Q: Which surface of the target, DNA topoisomerase IV subunit A from Streptomyces, does this minibinder cover?

Target: MEVITLKDGDRIVGAIELSTGEEDLVFITDDAQLLRYQASQVRPQGRAAGGMAGIKLTDGAKVISFTAVDPAADAVVFTVAGSRGTLDDSVQTTAKLTPFDQYPRKGRATGGVRCQRFLKGEDCLSIAWAGPVPARAAQKNGTPAELPEMDPRRDGSGVSLAKTVAVVAGPV

Starting binder: MRRRLLALADGRVAPLLPLPEPRRRTIRDPVARDPDRPTEVEVDAWDIPNGYLVRDPDGRLRFVPRPRR

The two are predicted to dock like this:
């Protein structure tokens, strides 16, 4: 059984499971755009034409987080900015933790809104996560990484990270 | 509980067909819940084109690309 209908050259970059169908879909890109809209805007009967446009991407940008978030939940967005390395994609400088309700719903297949402003020397997000509190981050070896203080600004710049972040997860 | 599955490919969102029976796979733990937990954990995973899906301990699906050959 095929999981989805793939087109020539298509590559899956994310998958989600809707619990209720009332969730918002949330896209976060490596150029720090965040798009959210109701999952009900995606028709249940996708066709062999490869689905529906989900997000409009700036040239060269890619989605690094594709999640479903209950809009009634106490939720946050966690992002980590840095610079693209030539050998190591883990050059991270700042991080931002933002209340999810700071981000407006926008139309399907649009570009979204900026979720973190880059400082000089930063050119991408390497980590992006949206979900219910608490968000929890870990270093490469599994040791906890401390989250920054909550920043109520939609698209402020981040604060310096003490530890490199490898993964982020929510409550179990 | 009836759950809808969605995939993202190239900026497009498409329904996934129902997943087959999962397999148990050992992955690096994507969740830092306890510093004393092993760095690896067994999770349910499903083979798909160009990789596999895993259900992480927080209940979310995540796509894992197939290793280079």
């Amino acid at each position: 059984m095929e999981v989805i209908t793939l087109k020539d050259g298509d590559r899956i970059v994310g998958a989600i499971e809707l619990s209720t169908g009332e969730e918002d879909l949330v896209f976060i890109t490596d150029d720090a755009q965040l798009l959210r809209y109701q999952a009900s805007q995606v028709r249940p009967q996708g066709r062999a034409a490869g689905g529906m446009a989900g997000i409009k991407l700036t040239d060269g940008a890619k989605v690094i987080s594709f999640t479903a978030v209950d809009p009634a939940a106490d939720a946050v967005v966690f992002t980590v900015a840095g610079s693209r390395g030539t050998l190591d994609d883990s050059v991270q400088t700042t991080a931002k933790l933002t209340p999810f309700d700071q981000y407006p719903r926008k139309g399907r297949a649009t570009g979204g809104v900026r979720c973190q402003r880059f400082l000089k020397g930063e050119d991408c997000l390497s980590i992006a996560w949206a979900g219910p509190v608490p968000a929890r981050a870990a270093q490469k070896n599994g040791t906890p990484a401390e989250l920054p203080e909550m920043d109520p600004r939609r698209d402020g710049s981040g604060v310096s990270l003490a530890k490199t972040v490898a993964v982020v997860a929510g409550p179990v | 509980m009836r759950r809808r599955l969605l995939a993202l490919a190239d900026g497009r969102v498409a329904p996934l067909l129902p997943l087959p029976e999962p397999r148990r796979r050992t992955i690096r733990d994507p969740v830092a819940r306890d510093p004393d937990r092993p760095t690896e954990v067994e999770v349910d995973a499903w083979d798909i084109p160009n990789g596999y899906l895993v259900r992480d301990p927080d209940g979310r699906l995540r796509f894992v690309p197939r290793p280079r050959r």

A: It lies along exposed strand edges, a hydrophobic patch and the surrounding loops. All structures and binding outcomes here are computational estimates, and none has been measured.

Q: Each step is compared with the best design so far, the reference. What do L6V and R23E do?

A: The modelled interface improves, and both edits are kept. Binder Leu6 pairs with the backbone of target Ile16, whereas Val6 rests on target Ala15. Binder Leu5 takes over the pairing, suggesting that the strand slips by one residue. Position 23 makes no lasting contact.

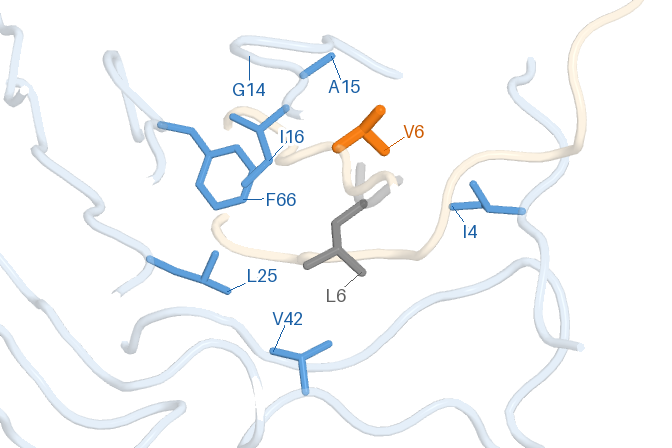
L6V near target Ala15 and Ile16, with the old side chain gray, the new one orange and target residues blue. These views use one predicted model apiece and draw its polar contacts as dashes; the text follows the consensus of the predictions, so the two can differ.

Q: What about R4W and P35I?

A: The calculation disfavors them. Binder Trp4 still touches target Glu17 but cannot form arginine's salt bridge, a plausible cost. In a binder loop, Ile35 reaches target Ala138.

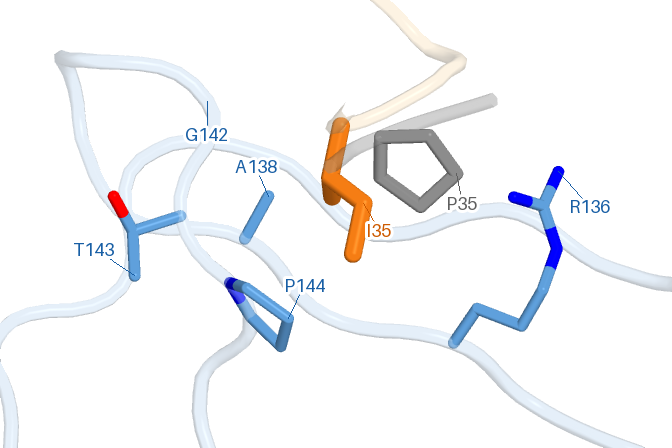
P35I near target Arg136, Ala138 and Pro144.

Q: And A9I with P15Y?

A: Predicted affinity is much lower. Binder Ala9 makes backbone hydrogen bonds with target Arg11 and Val63; Ile9 instead leans on target Leu6 and Asp10. Binder Tyr15 gains contacts around target Val42, and the pose shifts, perhaps to accommodate the added bulk.

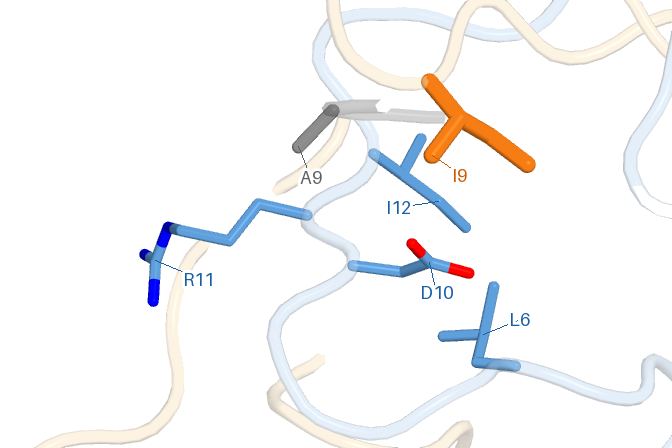
A9I near target Leu6 and Asp10, with the old binder overlaid on the new pose.

Q: How do L5V, L8Y and V13H fare?

A: They are predicted to be severely damaging, leaving no reliable binding pose. In the reference, binder Leu5 and Val13 cover the hydrophobic patch around target Phe66, while binder Leu8 meets target Asp10 and Ile12. Changing size and polarity across both strands probably spoils that fit.

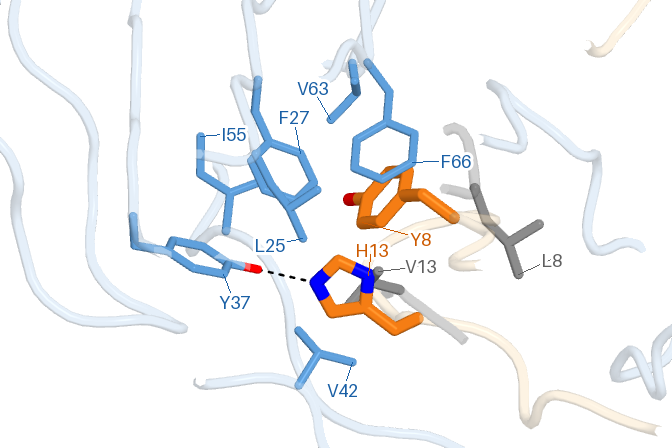
V13H and L8Y with target Phe27, Val42 and Phe66.

Q: What follows from P38L and N50D?

A: This step is favored by the calculation and becomes the reference. Binder Asp50 keeps the contact with target Arg11 and the hydrogen bond to the target's Ile12 backbone, and its negative charge may suit the arginine. Binder Leu38 only grazes the target, though its neighbor Thr39 now meets target Asn141.

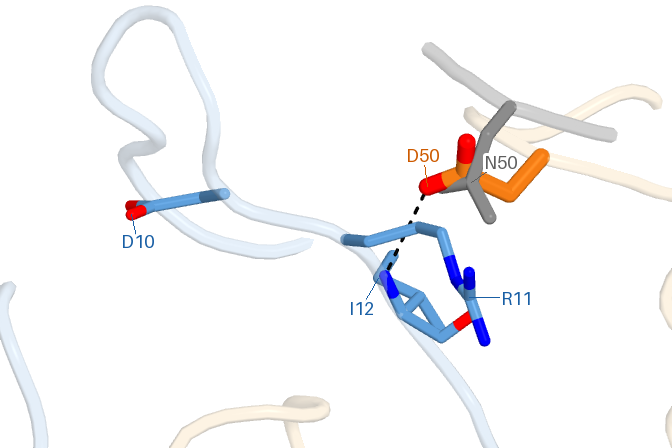
N50D beside target Arg11 and Ile12.

Q: And P49I with D50S, in that loop?

A: The modelled interface deteriorates. Binder Ile49 loses proline's packing against target Leu6 and Ile12, while binder Ser50 keeps the hydrogen bond but leaves target Arg11. Either loss could matter, as could the broken salt bridge between binder Arg55 and target Glu17.

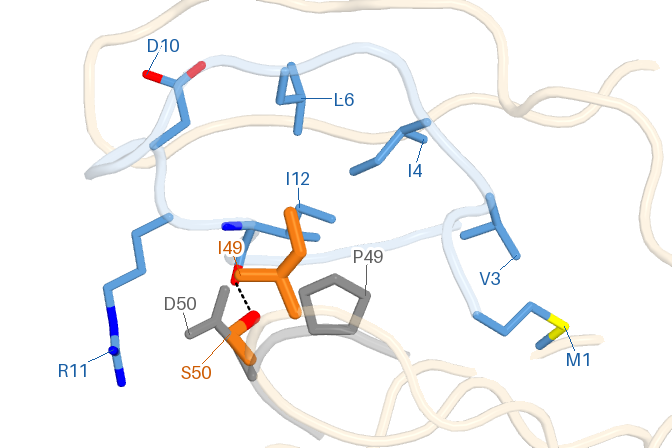
D50S and P49I near target Leu6, Arg11 and Ile12.

Q: What do V13I, D36G and D44W do?

A: They are predicted to be tolerated, with no real change, so the reference stays. Binder Ile13 touches the same target residues as valine. Binder Gly36 merely brushes a target loop, and binder Trp44 finds no stable partner.

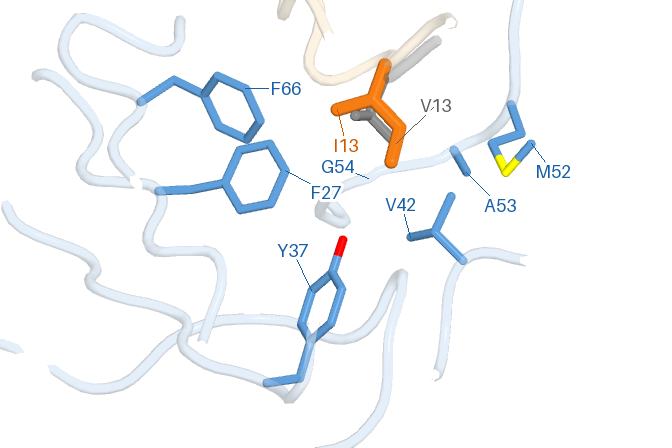
V13I among target Phe27, Val42, Met52 and Phe66.

Q: How about R3L, G11P and W46H?

A: The calculation strongly disfavors them, and the pose moves. Binder Arg3 hydrogen-bonds to the backbone of target Leu18, Ala39 and Val42, all lost with leucine. Binder Pro11, lacking an amide hydrogen, drops glycine's backbone bond with target Ile55. Binder His46 scarcely reaches target Met1, which tryptophan covers.

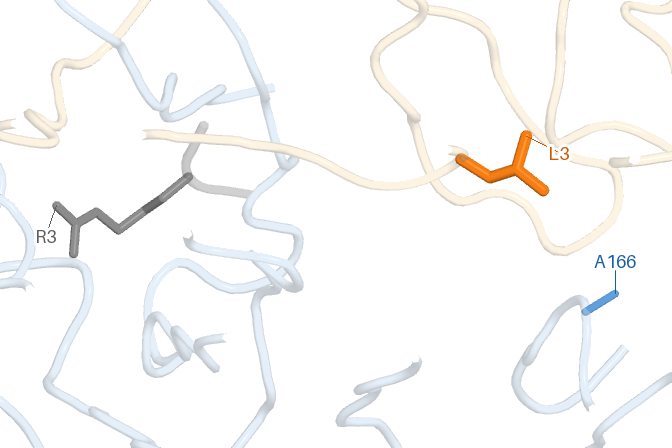
R3L with target Ala166, the old binder overlaid on the new pose.

Q: And R3Y with F63H?

A: Predicted affinity is far lower. Binder Tyr3 keeps the backbone pairing with target Leu18 but loses the bonds to target Ala39 and Val42. Binder His63, smaller and more polar than phenylalanine, gives up target Val13 and Ala15. Both losses may contribute.

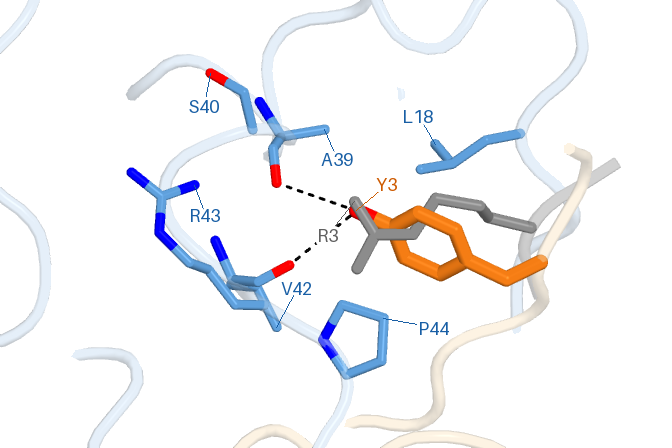
R3Y near target Leu18, Ala39 and Val42.

Q: What happens with V13I, E21P and D58R?

A: They are predicted to be advantageous and are all carried forward. Binder Asp58 hardly touches target Val172, whereas Arg58 lies against it and hydrogen-bonds to its backbone. Binder Arg60 also gains a bond to target Pro171. This region seems the likeliest source of the gain, since binder Ile13 keeps the same partners and Pro21 has none.

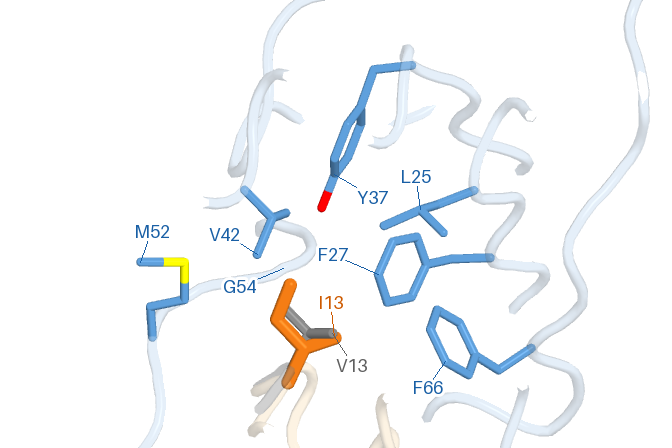
V13I surrounded by target Phe27, Val42, Met52 and Phe66.

Q: What about R3K, D50F and F63L?

A: The modelled interface deteriorates sharply. Binder Lys3 loses arginine's hold on target Arg43 and Pro44. The side chain of binder Phe50 cannot hydrogen-bond to target Ile12, and binder Leu63 no longer covers target Gly14 and Ala15. Their individual costs cannot be separated.

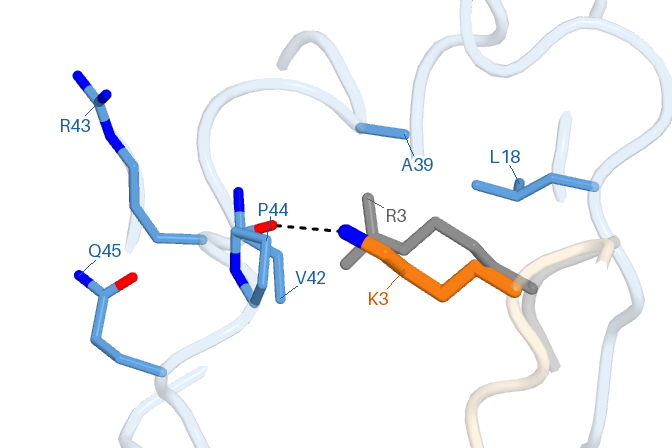
R3K near target Val42, Arg43 and Pro44.

Q: And R3K with F63I?

A: Predicted affinity is lower. Binder Ile63 retains phenylalanine's partners, while Lys3 again loses target Arg43 and Pro44. This suggests that arginine's broad guanidinium group suits that loop better, although contacts elsewhere change too.

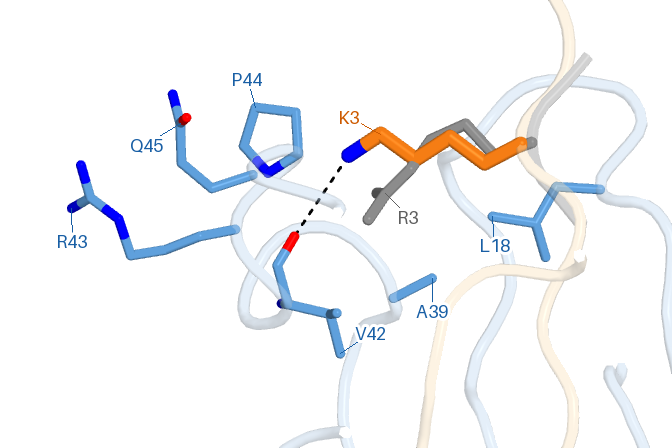
R3K beside target Leu18, Arg43 and Pro44.

Q: How do A7Q and R37M fare?

A: Predicted affinity is about the same, and neither is kept. Binder Gln7 preserves its strand pairing and extends to target Phe27 and Val63. Binder Met37, unlike arginine, settles against the target strand around Ala137. Losses elsewhere, including binder Thr39 against target Asn141, may offset these additions.

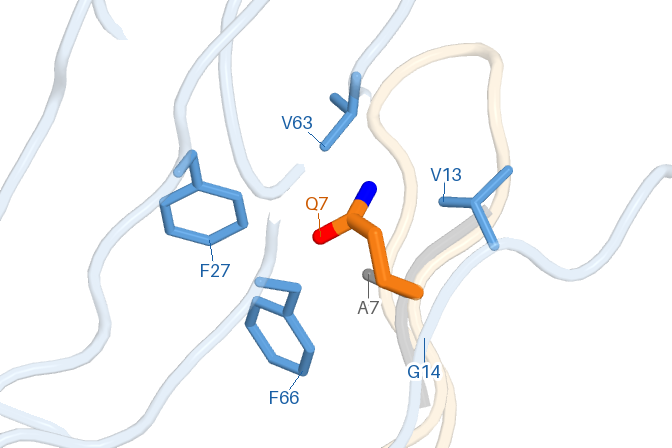
A7Q near target Phe27, Val63 and Phe66.

Q: What do V31I, R37Y and R68E do?

A: The calculation favors them, giving a new reference. Binder Ile31 keeps valine's contacts with target Val167 and Ala169 and adds packing along target Arg136, Ala137 and Ala138. The longer hydrophobic side chain plausibly fills this surface better, as binder Tyr37 only skims target Asn141 and binder Glu68 has no steady partner.

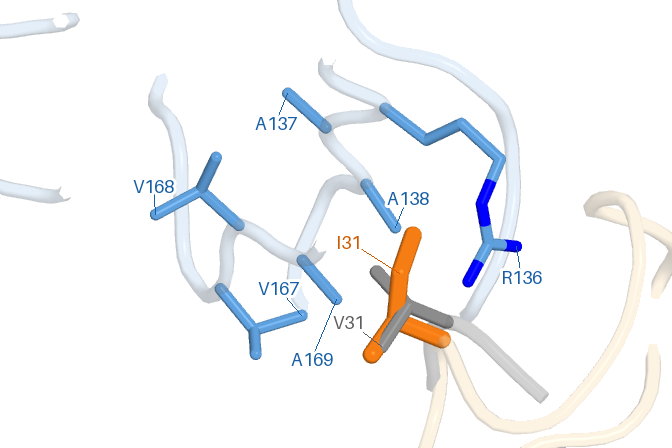
V31I against target Arg136, Ala138, Val167 and Ala169.

Q: And I13H with L19V?

A: They are predicted to be highly damaging. Binder His13 gains a hydrogen bond to target Tyr37, but burying a polar ring among target Phe27, Val42 and Phe66 probably costs more than that bond returns. Binder position 19 goes from no stable contact to grazing target Val3.

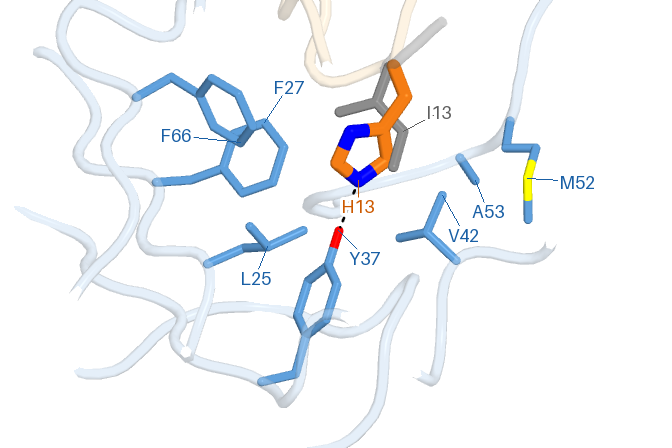
I13H among target Phe27, Tyr37 and Phe66.

Q: What about P30F and P49M?

A: This step is strongly disfavored by the calculation. Binder Phe30 loses proline's contact with target Val167, and binder Met49 leaves target Leu6 and Ile12. Binder Ile31 also releases target Arg136 and Ala137. The rigid prolines may hold these loops in shape.

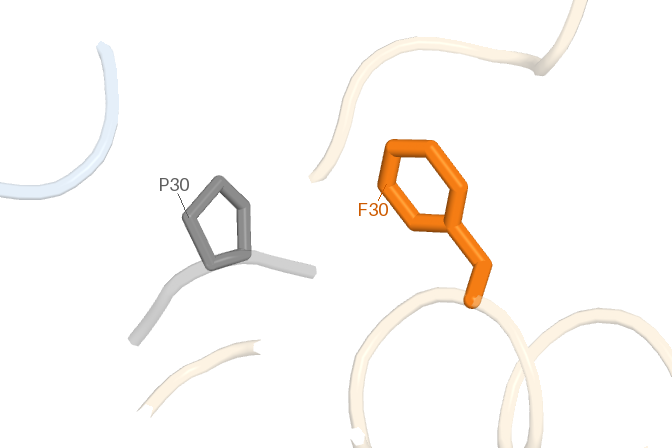
P30F with the old binder overlaid on the new pose and no target residue close enough to draw.

Q: Which design is best overall?

A: The one carrying L6V, V13I, E21P, R23E, V31I, R37Y, P38L, N50D, D58R and R68E. Its interface is confidently modelled, and its predicted affinity is far higher than at the start.

Best binder: MRRRLVALADGRIAPLLPLPPPERRTIRDPIARDPDYLTEVEVDAWDIPDGYLVRDPRGRLRFVPRPER

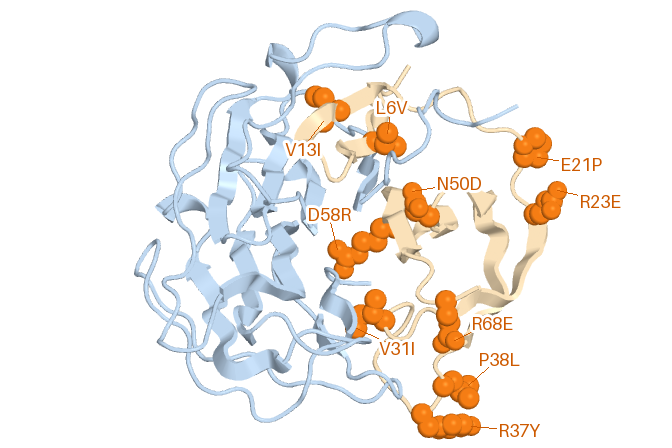
The final complex, with the target pale blue, the binder pale orange and the changed side chains as orange spheres.

Q: What does this target want from a binder?

A: The predictions favor backbone pairing through binder positions 3, 5, 7, 9, 11 and 13, with small residues at 9 and 11. Leucine at 5 and valine or isoleucine at 13 cover the patch around target Phe66. Binder Ile31 and Phe63 add hydrophobic packing on target strands, and prolines suit loop positions 30 and 49.

Among polar contacts, they favor binder Arg3 at the target's Val42 loop, binder Arg4 beside target Glu17, binder Asp50 in a salt bridge with target Arg11, and binder Arg58 at target Val172.

Because the edits come in groups, each preference is an inference. Still, the predictions argue against histidine at 13, bulk at 9, proline at 11, and replacing binder Arg3, Phe63, Pro30 or Pro49.